# Editing a nanobody against a Pantoea DUF4354 protein

The target is a DUF4354 family protein from Pantoea, possibly a single domain of it: MLKTTKAMLLSLTMLAAGSAVASESTPDLTVFASKDAQGSVWNSRTDQPEYQVTYKVTINNMSKEAYTPDKGKKMCFFLFNSQGRQVKNYGIQYELYAPYKAMESRNGIVMFTSHDASLFDLPFVKLGLGDTCLTAAAK

Its binding site combines strands with neighboring loops and helices. The starting nanobody is: EVQLVESGGGLVQPGRSLTLSCAASGFKWEYGMYGWYRQAPGKQRELVAAIWPFLKWQADSVKGRFTISRDNAKNSIYLQMNSLRPEDTALYYCAAYMHIVDAEYYWGQGTQVTVSS

In silico complex, binder last:
């Protein structure tokens, strides 16, 4: 590996080895989430099922520095499981959007939708930043 | 480009009703999360109601009085505001989160609602 281990929230473990070279702008934002509500409807216009779930999300900036993304950089969420299935958020409450002050915490709702009922079985929420949020939304 | 245009604000007496409208343009898709935010002088902007494909959400302070609705064919959302109180006085903004287009938040310019006796 040419790249030194980045100081993600485990930076003090990885940096015990070499220089703190992984100084890439990786924010120290942590996410806690719990399911809020779910529902389903048969969309008669498209003749398809639609499933929705909302999560209450807390984001903590664990850094002593403010997090301010460059304009055009994206913030998003994924609902996922350990087998590699994931669903990108359909909606995000504006209060969760950056910027964040140093050590700031915020709460809000994130919404997910799918045509597949397995949506309700995805237990984990994670934050996506930058290129992982670049839209391929025109499906 | 995405544009949101609010209308329907005005000066009303307490206990009266207003309907706010928000028309969206600049995209071909109807899917998004839409909301009404409000900001009173000296206060932070707050979400009062939101709608997405078939779920609605309302802040506790307006529950039972405000109703959000959506007309996908007209690319519009509405806020029916009943039993208005002086505390509802604010600049009301339409907002859209367009994850299908670019995962960005879009805002209208706002429409003023003033509730005064």
């Amino acid at each position: 590996m040419l790249k030194t281990t980045k100081a993600m929230l485990l930076s003090l473990t990885m940096l015990a080895a070499g220089s703190a070279v992984a100084s890439e702008s990786t924010p120290d934002l942590t996410v806690f989430a719990s399911k809020d509500a779910q529902g389903s409807v048969w969309n008669s216009r498209t003749d398809q099922p639609e499933y929705q779930v909302t999560y209450k999300v807390t984001i903590n900036n664990m850094s002593k520095e403010a997090y301010t993304p460059d304009k055009g950089k994206k913030m998003c969420f994924f609902l996922f499981n350990s087998q590699g299935r994931q669903v990108k958020n359909y909606g995000i409450q504006y209060e969760l959007y950056a910027p964040y002050k140093a050590m700031e915490s915020r709460n809000g709702i994130v919404m997910f939708t799918s045509h597949d009922a397995s949506l309700f079985d995805l237990p984990f929420v994670k934050l996506g930043l930058g290129d992982t949020c670049l839209t391929a939304a025109a499906k | 480009e995405v544009q949101l245009v609010e209308s329907g604000g005005g000066l009303v007496q307490p206990g009266r009703s207003l309907t706010l409208s928000c028309a969206a343009s600049g995209f071909k898709w109807e899917y998004g999360m839409y909301g009404w935010y409000r900001q009173a002088p000296g206060k932070q902007r707050e979400l009062v109601a939101a709608i997405w494909p078939f779920l609605k959400w309302q802040a506790d302070s307006v529950k039972g009085r405000f109703t959000i609705s959506r007309d996908n064919a007209k690319n519009s959302i509405y806020l029916q505001m009943n039993s208005l109180r002086p505390e509802d006085t604010a600049l009301y903004y339409c907002a859209a989160y367009m994850h299908i287009v670019d995962a960005e938040y879009y805002w209208g310019q706002g429409t003023q609602v003033t509730v005064s006796s």

Every structure and binding outcome here is a computational prediction, and none comes from an assay. Numbering runs sequentially along each chain, without an antibody scheme. Each candidate edits the template, meaning the best nanobody so far, and is compared with it.

## G to D at position 32, E to Q at position 104

In the binder's CDR1, the G32 backbone hydrogen-bonds to target Y90. In CDR3, E104 forms a salt bridge with target K74.

The pair is predicted to weaken binding. No reliable pose emerges to explain why, although aspartate may fit poorly where glycine has no side chain.

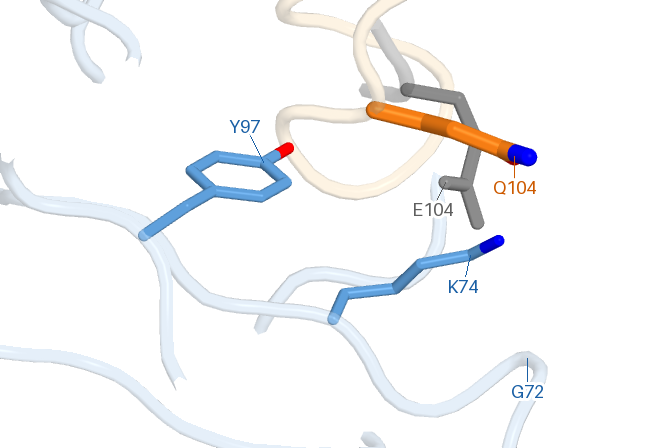
E to Q at position 104, with the old side chain gray, the new one orange and target G72, K74 and Y97 blue. The close-ups each come from a single predicted structure, whose polar contacts are dashed; the text follows the consensus of the predictions, so the two can differ.

## P to G at position 53, I to V at position 100

P53 in CDR2 rests against target Q52 and Y90, while I100 in CDR3 makes no consistent contact.

Predicted affinity increases greatly, and this candidate becomes the template. G53 only grazes target Q52 and M111, and V100 remains unengaged. Nearby, binder Y31 gains target V41 and E50, and binder M33 gains target I92, although some other contacts disappear. Glycine's flexibility may let the loops settle better, but neither edit is tested alone.

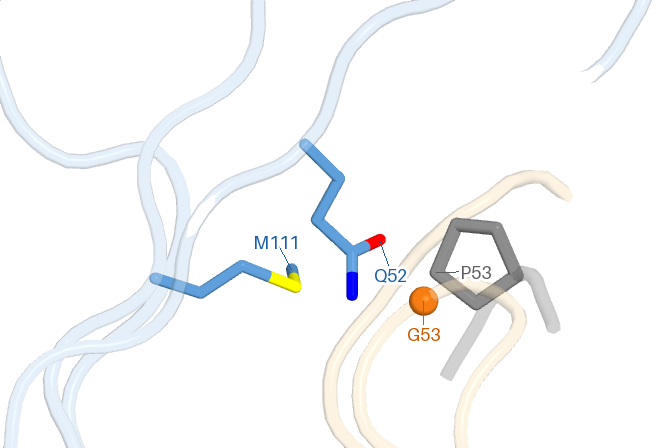
P to G at position 53, beside target Q52 and M111.

## Y to F at position 31, W to N at 52, H to F at 99, Y to R at 105

Binder Y31 touches target V41 and E50, W52 meets target Q52 and I109, and H99 meets target N89 and Y90. Binder Y105 lies along target I92, Q93, Y94 and Y97, hydrogen-bonding to the backbone there.

This candidate comes out far behind in the prediction, with no dependable pose. Losing the broad rings at 52 and 105 may remove important packing.

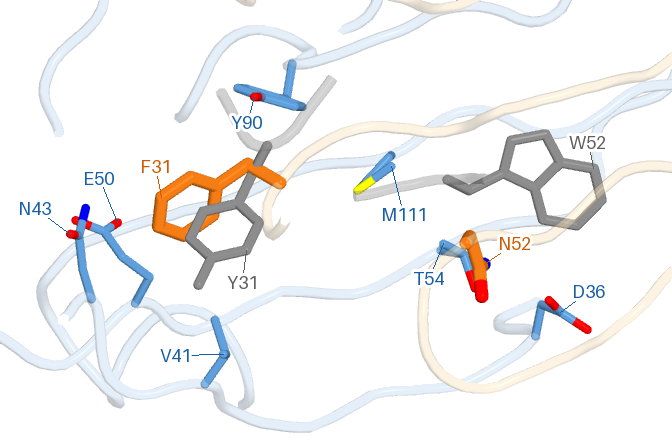
Y to F at position 31 and W to N at 52, near target V41, E50 and Y90.

## E to F at position 30, M to I at 33, W to N at 52, E to M at 104

Binder E30 has no stable partner, while M33 nestles against target G91, I92, Q93 and M111. Binder W52 covers target I109, and E104 reaches target K71 and K74.

The combination is computed to be strongly unfavorable, and its placement is uncertain. Small, polar asparagine may be a poor substitute for tryptophan, though the other edits could contribute.

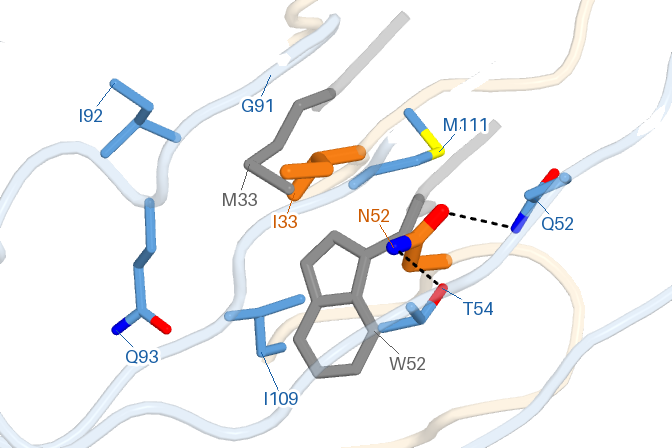
M to I at position 33 and W to N at 52, near target G91, I109 and M111.

## M to N at position 33, H to F at position 99

Binder M33 lies across target G91 to Q93. Binder H99 touches target Y90 and hydrogen-bonds to the target's N89 backbone.

Predicted affinity is essentially unchanged, so the template stays. N33 hydrogen-bonds to the backbone of target Y90, and F99 packs against that residue. Binder W52 gains contacts, while E104 loses its salt bridge. These gains and losses plausibly cancel.

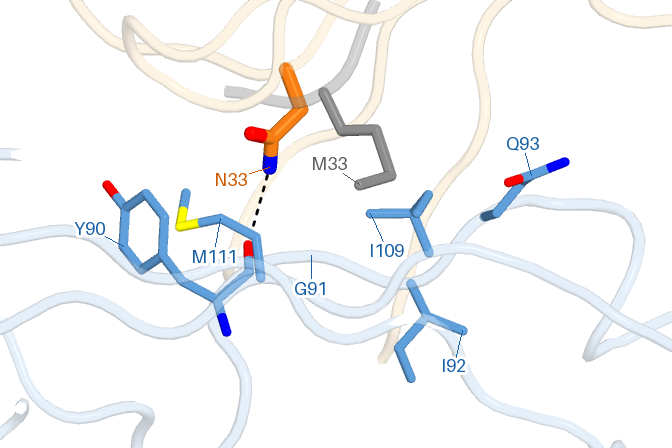
M to N at position 33, beside target Y90, G91 and I92.

## W to D at position 52, D to E at position 102

Binder W52 leans on target I109 and forms a backbone hydrogen bond with target Q52. The binder's D102 backbone bonds to target K74.

Predicted affinity decreases sharply, and no convincing pose remains. Replacing a large aromatic ring with a charge that is costly to bury seems a likelier cause than lengthening an acid.

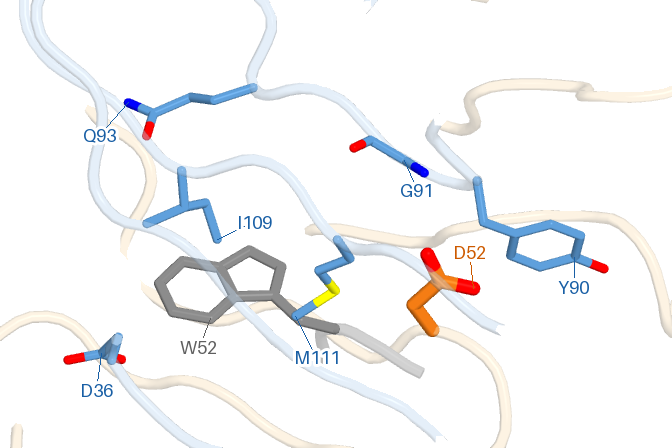
W to D at position 52, near target Y90, I109 and M111.

## F to T at position 54, E to D at position 104

F54 in CDR2 lies over target G39, S40, V41 and Q52, while binder E104 pairs with target K74.

These edits are predicted to impair binding severely. T54 merely brushes the strands, and D104 has no lasting contact. Threonine probably cannot cover the flat surface that a target glycine offers a ring.

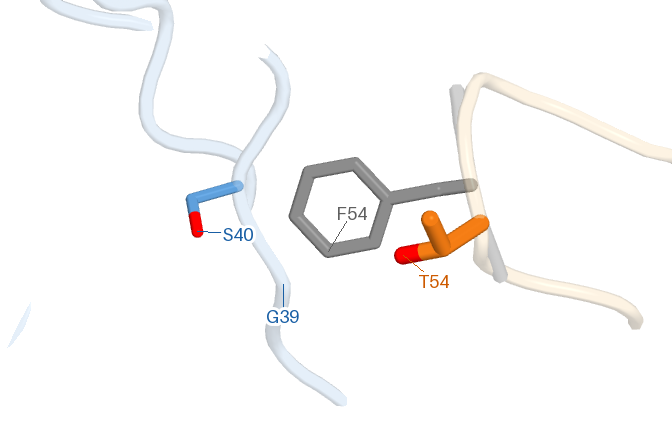
F to T at position 54, beside target G39 and S40.

## G to F at position 53, Y to N at position 97

Binder G53 skims target Q52 and M111. The binder's Y97, in CDR3, sits against target Y90 and G91.

In the prediction, this pair falls far behind. F53 reaches target V41, E50 and Q52, but binder Y31 loses target V41, and N97 makes only glancing contact. The added ring may compete with its neighbor while asparagine leaves a gap.

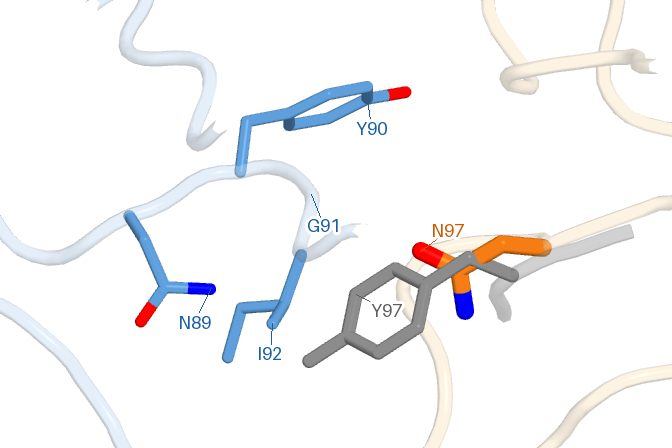
Y to N at binder position 97, beside target N89, Y90, G91 and I92.

## G to V at position 32, L to Y at position 55

Both binder residues make light contact: G32 with target Y90 and M111, and L55 with target A37, Q52 and T54.

The result is computed to be highly unfavorable. The V32 backbone bonds to target Y90, and Y55 packs against target A37 and T54. However, the pose shifts, and framework Y37 loses its hydrogen bond to target E95. The extra bulk may buy local contacts at the expense of overall fit.

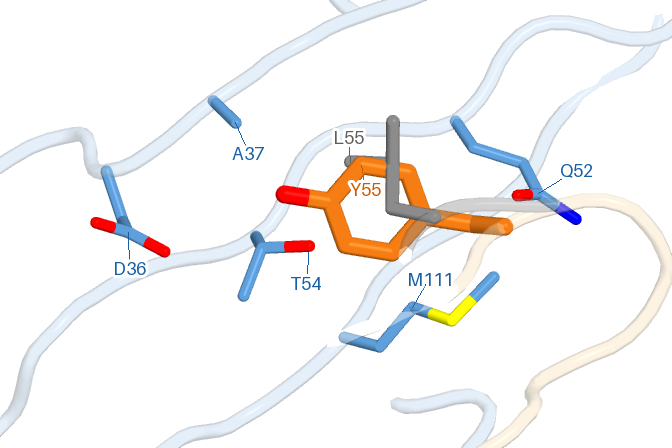
L to Y at position 55, near target A37, Q52 and T54.

## M to N at position 33, W to S at 52, G to P at 53, E to D at 104

Binder M33 contacts target G91 to Q93, W52 and G53 adjoin target Q52, and E104 pairs with target K74.

A large decrease in predicted affinity follows, without a trustworthy pose. Removing tryptophan while stiffening the adjacent backbone may unseat CDR2.

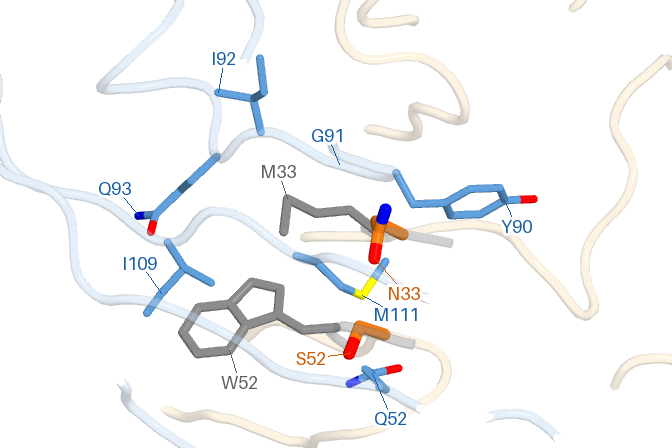
M to N at position 33 and W to S at 52, near target Q52, G91 and I109.

## Y to F at position 31, Y to H at 97, D to Y at 102, E to R at 104

Binder Y31 touches target V41 and E50, and binder Y97 touches target Y90 and G91. Binder D102 and E104 both engage target K74.

Together, the edits are predicted to strengthen binding, and all four enter the template. F31 now packs against target Y90, M111 and T113, with a backbone hydrogen bond to Y90. H97 keeps target G91, Y102 lies against target K74 and L134, and R104 has no persistent partner. The new aromatic packing may outweigh the lost salt bridge, though no single edit can be credited.

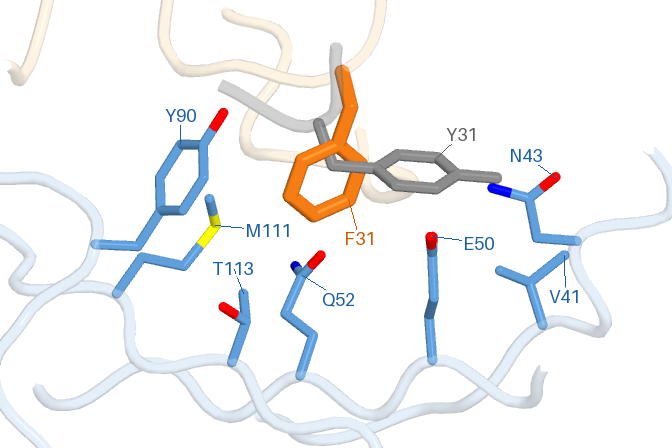
Y to F at position 31, among target V41, E50, Y90, M111 and T113.

## F to G at position 54, H to A at position 97

Binder F54 covers target G39 to V41 and Q52, while H97 rests on target G91.

The candidate comes out far behind in the prediction and cannot be placed reliably. Removing both rings probably strips packing from separate parts of the site.

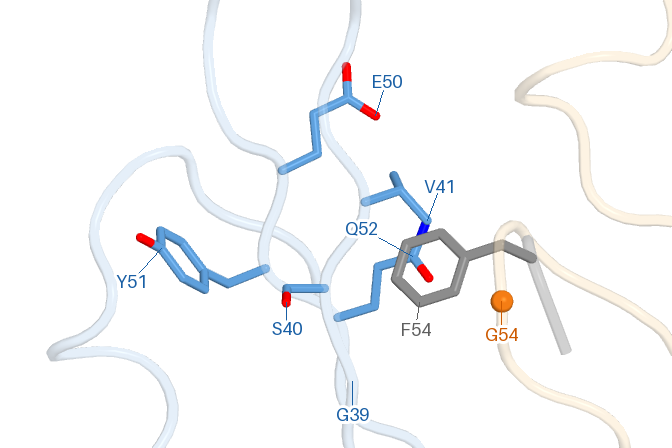
F to G at position 54, beside target G39, S40, V41 and Q52.

## W to I at position 29, G to Y at 32, H to F at 99, Y to A at 102

Binder W29 lacks a regular target contact, G32 and H99 border target Y90, and Y102 meets target K74 and L134.

This set is predicted to weaken binding greatly. With the pose unresolved, crowding at 32 and lost packing at 102 are only possible explanations.

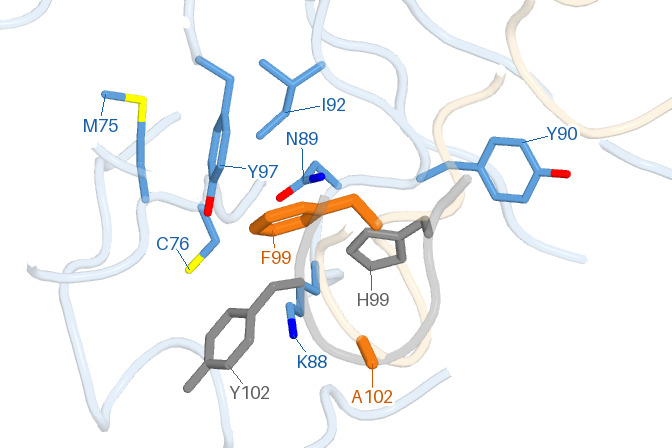
H to F at position 99 and Y to A at 102, near target K88, N89 and Y90.

## W to S at position 52, G to P at 53, F to G at 54, H to R at 97

Binder W52, G53 and F54 run past target Q52, with the rings reaching target I109 and V41. Binder H97 touches target G91.

Predicted affinity decreases steeply, leaving no credible pose. CDR2 loses both rings and gains a rigid proline, which likely spoils its fit.

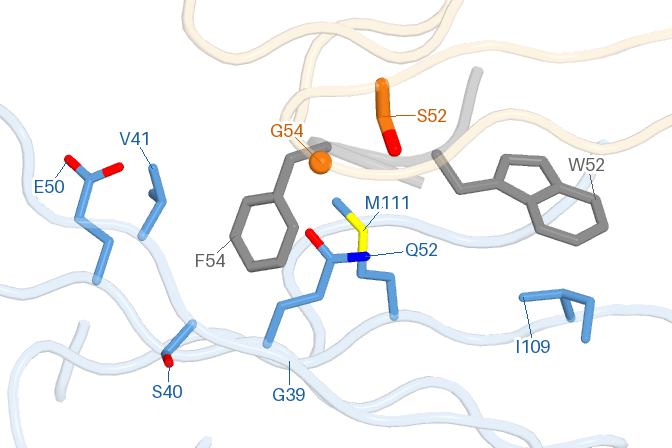
F to G at position 54 and W to S at 52, near target V41, Q52 and I109.

## M to Y at position 33, G to T at 53, F to Q at 54, H to V at 97

Binder M33 and H97 share target G91, G53 grazes target Q52, and F54 spans target G39 to V41.

The edits are computed to be very unfavorable, with no well-defined pose. Added bulk at 33 and 53 and the missing ring at 54 could each contribute.

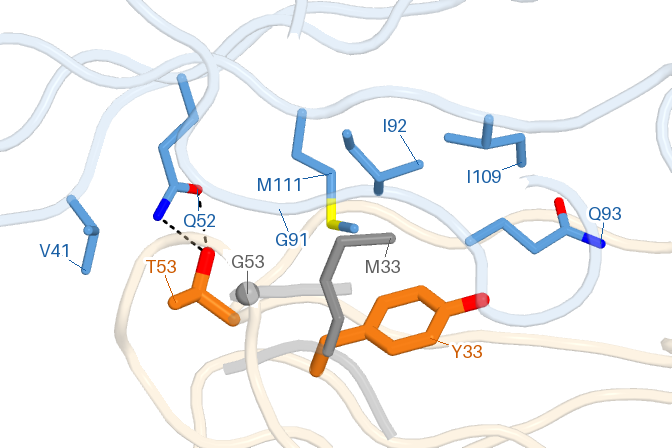
M to Y at position 33 and G to T at 53, near target Q52, G91 and M111.

## What this target wants from a binder

The best design carries F31, G53, H97, V100, Y102 and R104, and comes out far ahead of the start in the prediction: EVQLVESGGGLVQPGRSLTLSCAASGFKWEFGMYGWYRQAPGKQRELVAAIWGFLKWQADSVKGRFTISRDNAKNSIYLQMNSLRPEDTALYYCAAHMHVVYARYYWGQGTQVTVSS

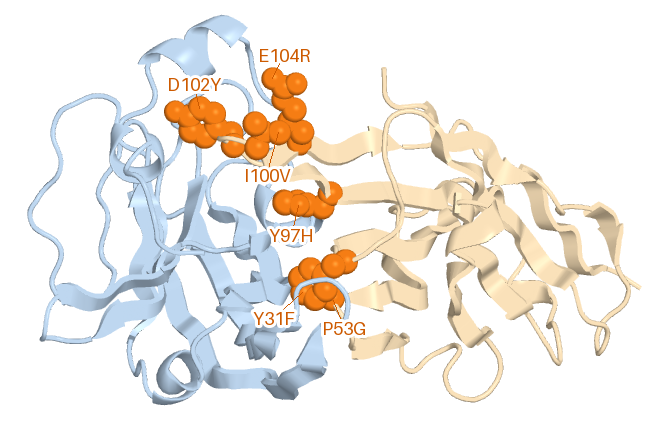
The final complex, with the target pale blue, the binder pale orange and side chains that differ from the start as orange spheres.

The predictions favor aromatic and hydrophobic coverage of the target's strands. In the confidently modelled final interface, binder F31 meets target Y90 and M111, W52 meets target I109, and F54 covers target G39 to V41. Binder M33 and H97 sit over target G91, with H99 against target Y90, although N33 paired with F99 appears tolerated.

Rings also suit the helices: binder Y102 reaches target L134, while Y105 and framework W107 meet target Y94. Hydrogen bonds link the CDR2 backbone to target Q52, the binder's V101 backbone to target K88, and framework Y37 to target E95. The salt bridge from binder position 104 appears dispensable.

Because the edits come in groups, advice on single positions is an inference. The predictions favor keeping glycine at binder positions 32 and 53, and they disfavor crowding those spots or trading the rings at 52 and 54 for small or polar side chains.